Designing a Minibinder Against Flavodoxin

The target is flavodoxin from Candidatus Lokiarchaeota archaeon.

Target sequence: MKSIIAFYTRTGNTKKVAELIEKQLNADTEEIIDKKNRSGFFGWLKSGYHATMGKTTEIGELKSDPSQYDIIILGTPNWNKRMTPAIRTYINRFKEDFKNVAIYCTAEGRGVDSLLGDLKELIGKEPIAKMGFIKKDAEENVLDIKIKEFTEKIQNSMKVD

Starting binder sequence: MTKEELLEKLKAQLSEVADLFGGNAEEIIEEIAEKIIEEANSDEEAFELAEQSIEVLREEAAQ

Folding the sequences together gives this model.
């Protein structure tokens, strides 16, 4: 089983989750770079609007070919209940090459179901696992439990008896 | 003015762009107003940031 975590992060939260998943699955990682400047107050403001409107963006050069993986694990922060433009761009470009897909997001607390639905709709197939990681998870010491639940579901889905 | 009073005034001002966000507008506008209060060093600066935010969002919508 060959897996890769393809994720976008603005402030590092989605990357921290990717690292925890990587440790459990020994997966490859690909950080999707958004070439648009998202920094500062106005960067933050525009970013929320762009996600709301389902916009794409220019992304950086990729080091990995998704067609060579059995599982693509997609990760995005939650921007106004929708996926980020970088992840939308990645999915639009490569979804015909995806074999099995798992999805996760990072969020402050709300909008997880809407965002996971947005991802599922664009991907066009049922994910083998999905999970929202919210700020409260770390505060209540349940993040590691949820990471284990997510990664075990992926591993179990790929096992043949 | 009080933080609560400032928040309500900023939300009223920012409602100018509510049409850009559809059914989520109230929640999004409140989040923007809260962020402006966090960024601003005075009530005057907060109102200025709100006006600038309206201009920026209208420009993005026009593209």
């Amino acid at each position: 089983m060959k897996s890769i975590i393809a994720f976008y992060t603005r402030t590092g939260n989605t990357k921290k989750v990717a690292e925890l998943i990587e440790k459990q699955l020994n997966a490859d990682t690909e950080e999707i770079i958004d070439k648009k400047n998202r920094s500062g107050f106005f960067g933050w403001l525009k970013s929320g609007y762009h996600a709301t409107m389902g916009k794409t963006t220019e992304i950086g050069e990729l080091k990995s070919d998704p067609s060579q993986y059995d599982i693509i694990i997609l990760g995005t922060p939650n921007w106004n209940k929708r996926m980020t433009p970088a992840i939308r761009t990645y999915i639009n470009r490569f979804k015909e090459d995806f074999k099995n897909v798992a999805i996760y997001c990072t969020a402050e607390g709300r909008g997880v179901d809407s965002l996971l639905g947005d991802l599922k709709e664009l991907i066009g197939k049922e994910p083998i696992a999905k999970m929202g990681f919210i700020k409260k998870d770390a505060e209540e010491n349940v993040l590691d439990i949820k990471i284990k639940e997510f990664t075990e579901k992926i591993q179990n889905s790929m096992k043949v008896d | 003015m009080t933080k609560e009073e400032l928040l309500e005034k900023l939300k009223a001002q920012l409602s100018e762009v509510a049409d850009l966000f559809g059914g989520n507008a109230e929640e999004i506008i409140e989040e923007i107003a809260e962020k402006i209060i966090e960024e601003a060093n005075s009530d005057e600066e907060a109102f200025e940031l709100a006006e600038q935010s309206i201009e920026v969002l209208r420009e993005e919508a026009a593209q």

All structures and binding outcomes here are computer predictions, not measurements.

1. The starting design is the first reference. Its I32 lies against target W44 and L45, its S53 grazes target F41, F42 and L45, and its L57 meets target L45 and Y49. How does a mutant with I32V, S53W and L57Y compare? Result: It ranks far worse, and the model cannot place it on the target with confidence. Large rings at 53 and 57 may crowd the target's helix, though the three substitutions cannot be judged separately.

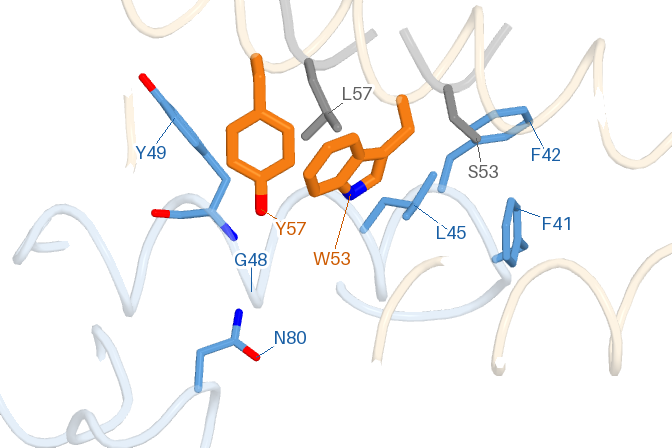
Binder substitutions L57Y and S53W near target F41, F42, L45 and Y49, with old side chains gray, new ones orange and target residues blue. These views use one predicted model apiece and draw its polar contacts as dashes; some don't hold up in repeat predictions, and the text doesn't count them.

2. Along binder helix 3, L49 rests on target F41 and F42, V56 on target F42, L45 and K46, and E60 on target K46 and Y49, with a hydrogen bond to target H50. What follows from L49H, V56I and E60A? Result: The mutant ranks far worse, with no reliable bound structure. A more polar residue beside the phenylalanines and the removal of a hydrogen-bonding group are both plausible causes.

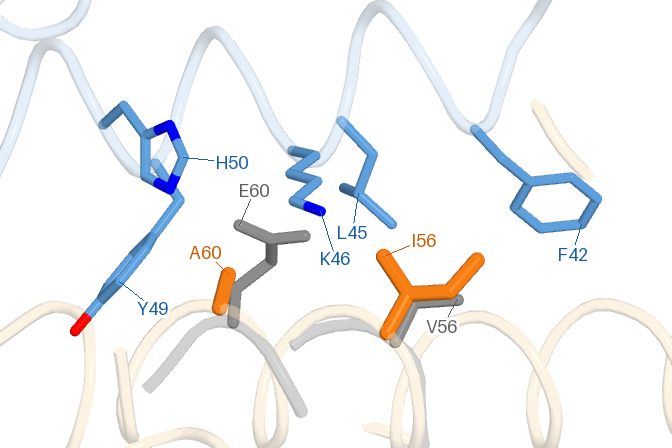
E60A and V56I with target F42, L45, K46, Y49 and H50.

3. Binder S53 sits at the edge of contact with target F41, F42 and L45, while binder A61 just reaches target Y49. What do the longer side chains of S53R and A61Q do? Result: This pair also ranks far worse, and its placement is uncertain. Arginine may be too large and too highly charged for the hydrophobic surroundings of position 53.

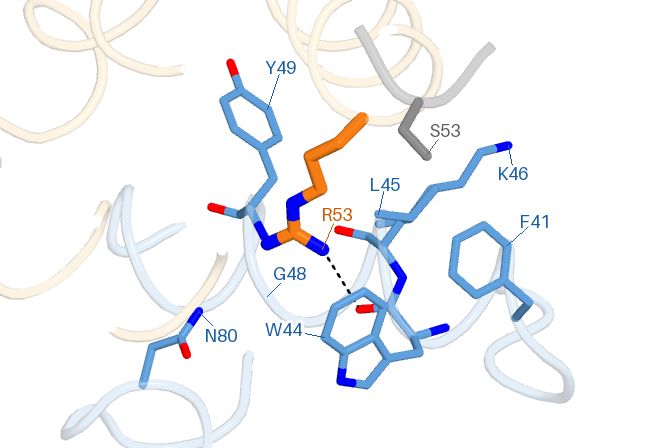
S53R with target F41, W44, L45, K46 and Y49.

4. In binder helix 2, I28 touches the target's loop residue N80, and E31 lies against target W44. How do I28V and E31N fare? Result: The mutant ranks better and becomes the reference. V28 keeps the contact with N80, while N31 lightly brushes both W44 and N80. Shorter side chains may let the helix settle more comfortably, or removing a charge beside the tryptophan may help.

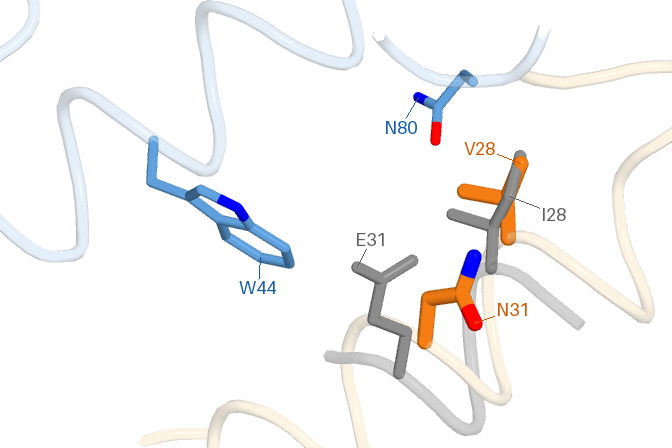
E31N and I28V with target W44 and N80.

5. Binder K35 lies across the rings of target F41 and W44. Does K35R, which keeps the positive charge, change the ranking? Result: It ranks about the same, so K35 stays. Arginine covers the same rings but comes close to the positive charge of target R10, which might offset any benefit from its broad, flat tip.

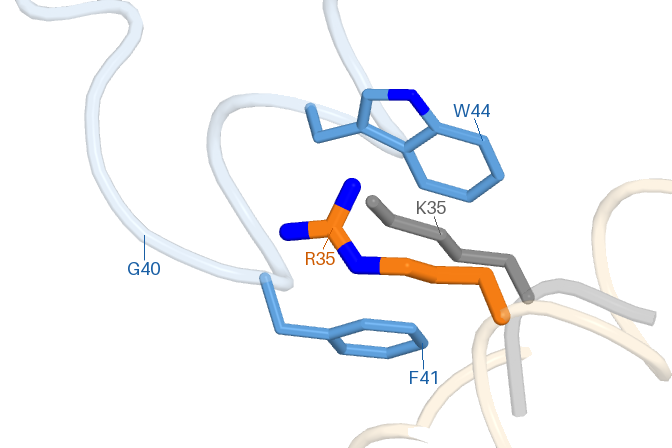
K35R with target G40, F41 and W44.

6. Binder L49 contacts target F41 and F42. Binder E60 lies along target K46, Y49 and H50, hydrogen bonding to the histidine. What is the effect of L49E with E60Q? Result: The mutant ranks far worse. E49 makes no lasting contact with the target, whereas Q60 retains K46, Y49 and the hydrogen bond. Losing the hydrophobic cover on the phenylalanines is the likelier cause, although the charge lost at 60 could matter too.

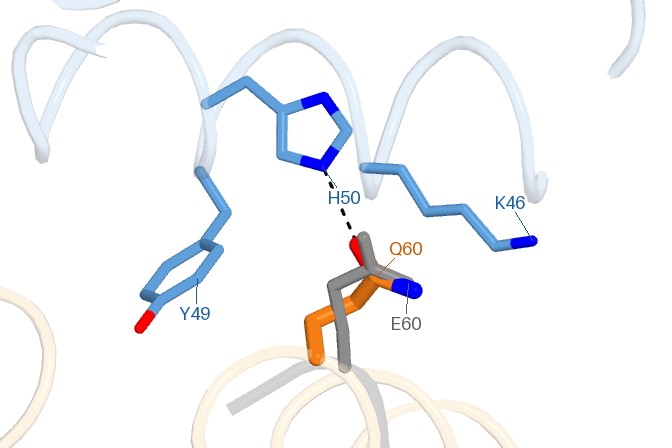
E60Q with target K46, Y49 and H50.

7. Binder Q52 leans on target F42, and binder A61 is only just within reach of target Y49. What happens when Q52M and A61L make both more hydrophobic? Result: Together they rank far worse. M52 still meets F42 and L61 still only skims Y49, so the contacts offer no explanation for the drop.

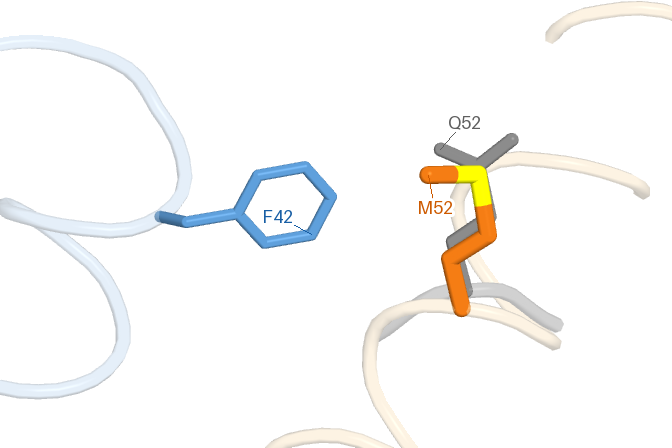
Q52M with target F42.

8. Binder I32 sits on target W44 and L45, binder I36 sits on target F41, and binder E55 has no regular partner on the target. Where do I32V, I36V and E55K leave the design? Result: It ranks better, and all three carry into the new reference. Both valines keep their partners, and K55 makes no lasting contact. Smaller side chains could fit more snugly, or the charge reversal could act indirectly. Since I32V is tolerated here, suspicion in the first mutant falls more on S53W and L57Y.

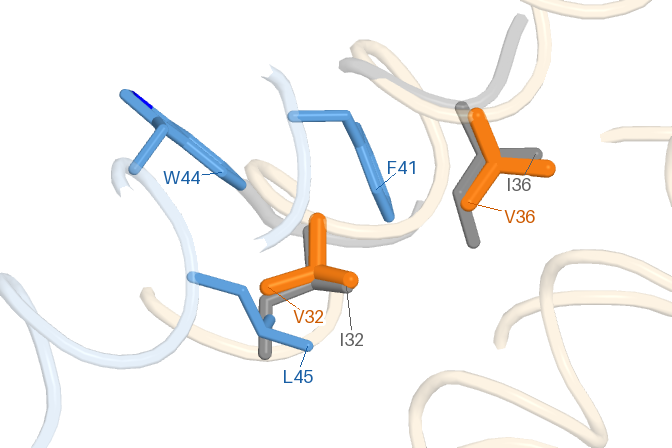
I32V and I36V with target F41, W44 and L45.

9. Binder L49 touches target F41 and F42, with binder Q52 also on F42. How do the aromatic substitutions L49F and Q52Y compare with the reference? Result: They rank far worse, leaving no dependable model of the complex. Aromatic rings often pair well, but these may need more room than the site provides.

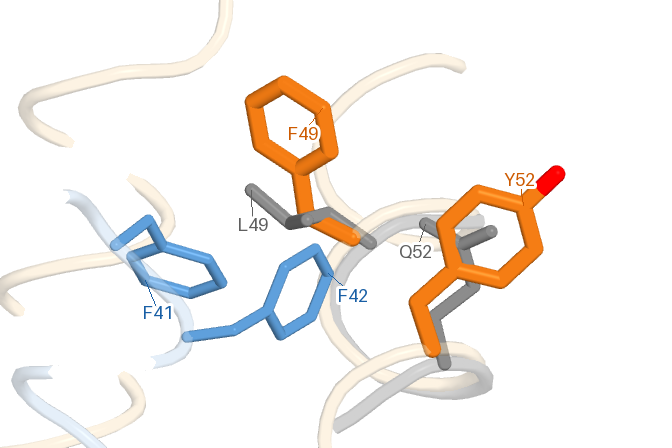
L49F and Q52Y with target F41 and F42.

10. Binder V56 nestles among target F42, L45 and K46. What does V56Y do on its own? Result: The mutant ranks worse. Y56 reaches F42 and K46 but loses L45, suggesting that the long ring cannot occupy the space that suits a compact valine.

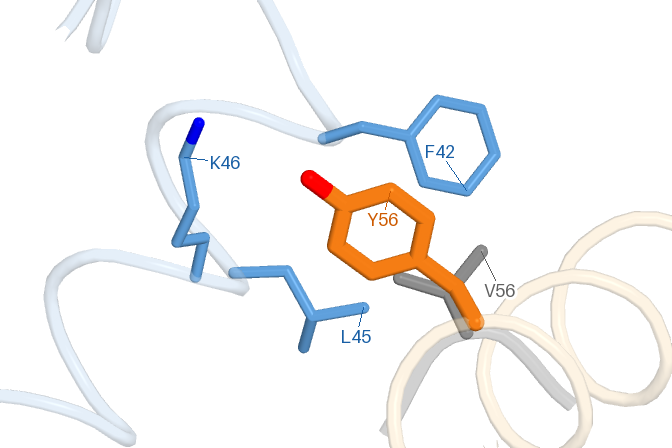
V56Y with target F42, L45 and K46.

11. F21, in binder helix 1, contacts target Y49 and T52. Binder V32 meets target W44 and L45, and binder E60 meets target K46, Y49 and H50. What comes of F21M, V32F and E60W? Result: This combination ranks worse, and the binder shifts. M21 now touches target W44, L45, G48 and Y49, with a backbone hydrogen bond to target N80. F32 keeps its partners, while W60 gains L45 and loses H50. Binder N24 and V28 both let go of N80, and binder V56 leaves target F42. The new contacts apparently do not repay those given up.

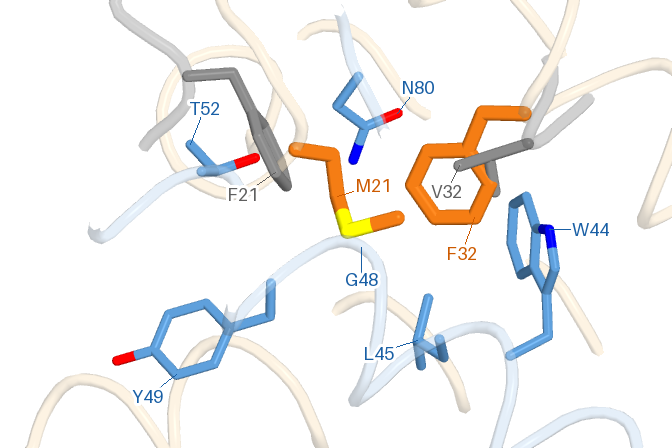
F21M and V32F with target W44, L45, Y49, T52 and N80, the old binder overlaid on the new pose.

12. Binder N24 hydrogen bonds to the backbone of target N80 and lies against target K81, while binder V28 also touches N80. How does the design respond to N24V and V28A? Result: It ranks far worse. V24 contacts only target T52, and A28 scarcely reaches N80. Despite a new salt bridge from binder E60 to target K46, these short side chains probably leave the target's loop poorly held.

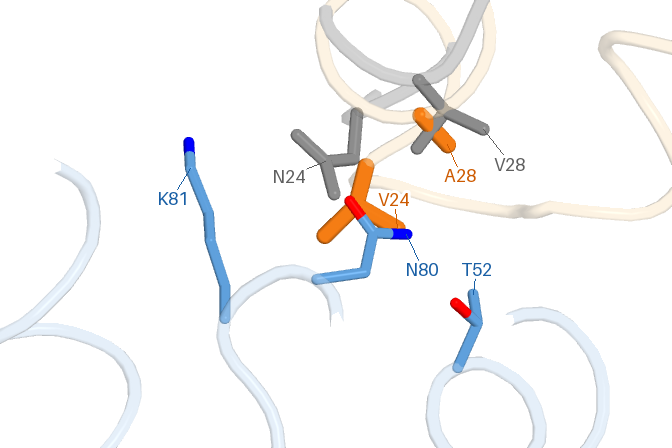
N24V and V28A with target T52, N80 and K81.

13. The reference still has N24, with its hydrogen bond to the target's N80 backbone and its contact with target K81. What does N24L alone do? Result: The mutant ranks better and takes over as the reference. L24 gives up the hydrogen bond but spans target T52, K81 and R82. Binder F21 gains target M53, although binder L20 leaves target Y49 and binder E27 trades its K81 salt bridge for close contact with N80 and K81. Leucine, longer than valine, seems able to bridge the target's helix and loop, where lysine and arginine offer hydrocarbon stems to rest on.

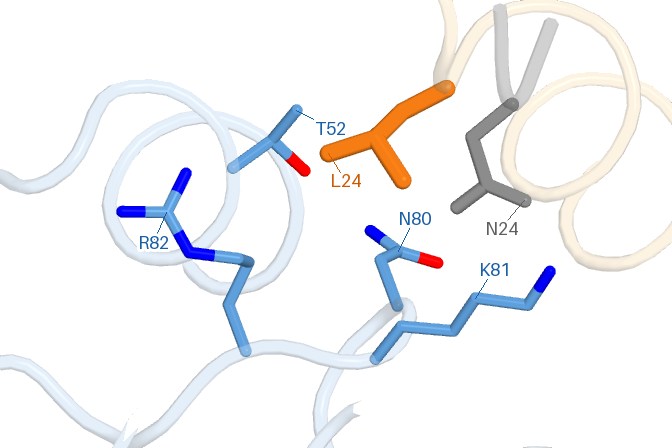
N24L with target T52, N80, K81 and R82.

14. Binder F21 now covers target Y49, T52 and M53. Binder E39 touches target F41, and binder L57 touches target L45 and Y49. What is the outcome of F21A, E39Y and L57A? Result: The mutant ranks far worse. Y39 stays on F41, but neither alanine keeps a lasting contact, and binder L24 slips off target K81 and R82. Stripping hydrophobic support from around Y49 is the probable cause.

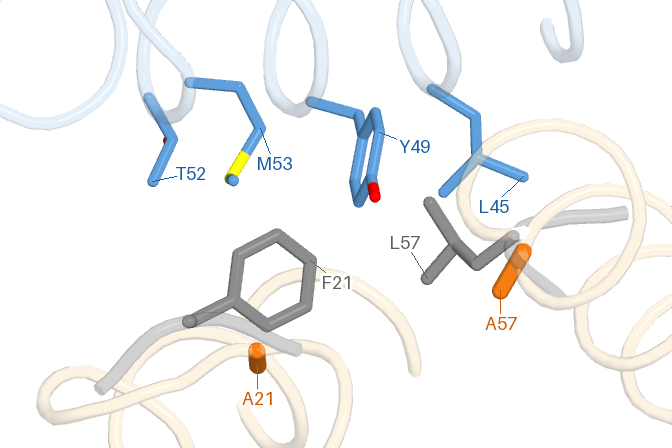
F21A and L57A with target L45, Y49, T52 and M53.

15. Binder L24 meets target T52, K81 and R82, binder V28 meets target N80, and binder A61 meets target Y49. How do L24N, V28F and A61Q fare together? Result: They rank far worse. N24 finds no regular partner, F28 spreads over target G48, Y49 and N80, and Q61 only grazes Y49. Undoing the leucine probably costs something, and the bulky F28 may keep the asparagine from regaining its earlier hydrogen bond.

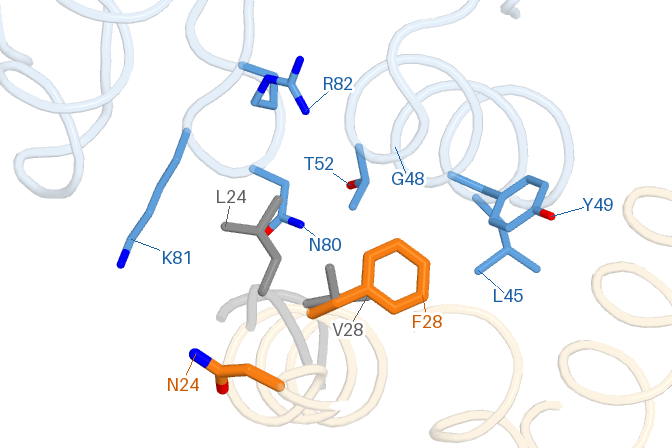
V28F and L24N with target G48, Y49, T52, N80, K81 and R82.

16. Binder E27 lies against target N80 and K81 and forms a salt bridge with target R110. Binder E39 touches target F41, and binder E60 contacts target K46, Y49 and H50. What happens with E27K, E39K and E60A? Result: The mutant ranks far worse. K27 brings a positive charge close to R110, K39 hardly reaches F41, and A60 keeps only Y49. Charge repulsion and the lost hydrogen bond to H50 probably both contribute.

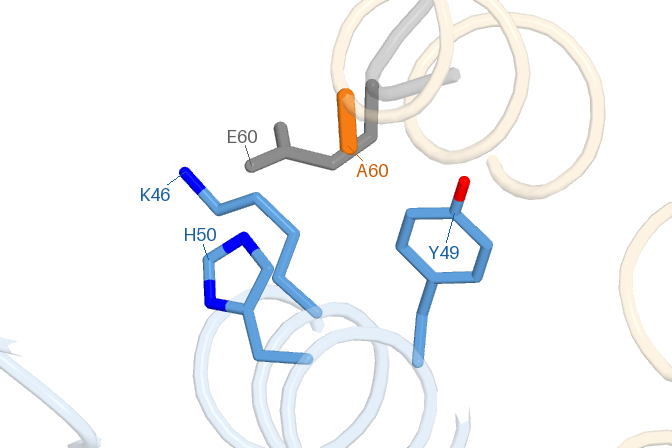
E60A with target K46, Y49 and H50.

17. In the current reference, binder S53 rests against target L45. What does S53F do by itself? Result: It ranks far worse, and no bound arrangement is predicted with confidence. One large side chain here is enough to upset the model, most likely because there is little room for it. That also fits the mutants carrying tryptophan or arginine at this position.

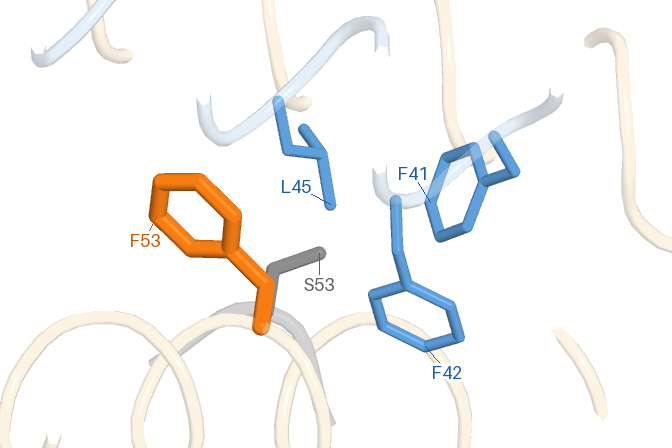
S53F with target F41, F42 and L45.

18. Binder L49 lies on target F41 and F42, binder S53 on target L45, and binder V56 on target F42, L45 and K46. How do L49M, S53R and V56A compare? Result: This mutant ranks far worse, again without a trustworthy placement. Crowding by R53 is the leading suspect, though the other two substitutions may also loosen the fit around F42.

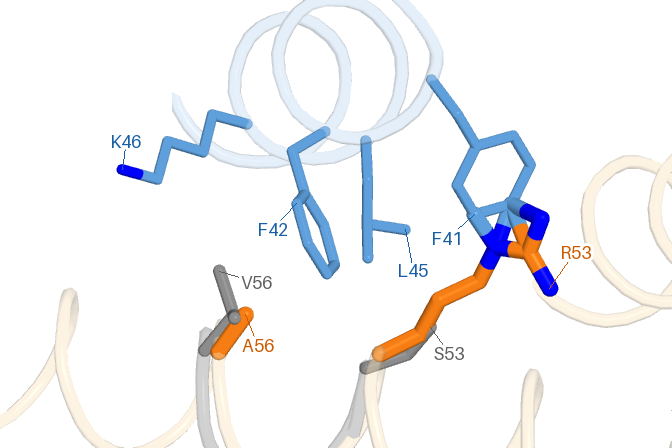
V56A and S53R with target F41, F42, L45 and K46.

The best design is mutant 13, which carries N24L, I28V, E31N, I32V, I36V and E55K. It ranks far better than the start, and its interface is predicted with confidence.

Final binder sequence: MTKEELLEKLKAQLSEVADLFGGLAEEVIENVAEKVIEEANSDEEAFELAEQSIKVLREEAAQ

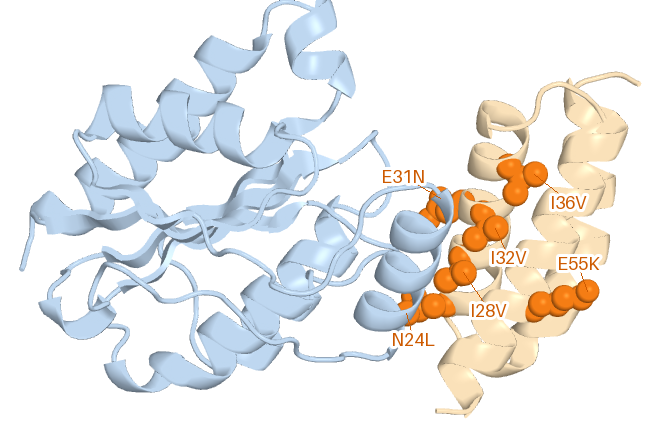
The final complex, with the target pale blue, the binder pale orange and side chains that differ from the start as orange spheres.

The predictions favor a binder that covers the target's hydrophobic helical face, from F41 to M53, with modestly sized side chains. Binder V32, V36, L49, V56 and L57 fit around target F41, F42, W44 and L45, while binder position 35 accepts lysine or arginine. Binder F21 supplies a ring against target Y49, T52 and M53. Leucine is favored at binder position 24 to reach target K81 and R82, with V28 beside target N80.

At the edges, the predictions favor matched polar groups. In the final model, binder E27 and E34 form salt bridges with target R110, binder N31 hydrogen bonds to target N80 and R110, and binder E60 hydrogen bonds to target H50.

The clearest things to avoid are bulk at binder position 53, which appears to need something as small as serine, and a large ring at 56. Evidence from combined substitutions also argues against replacing L49 or E60, trimming F21 and L57 to alanine, or placing a positive charge near target R110.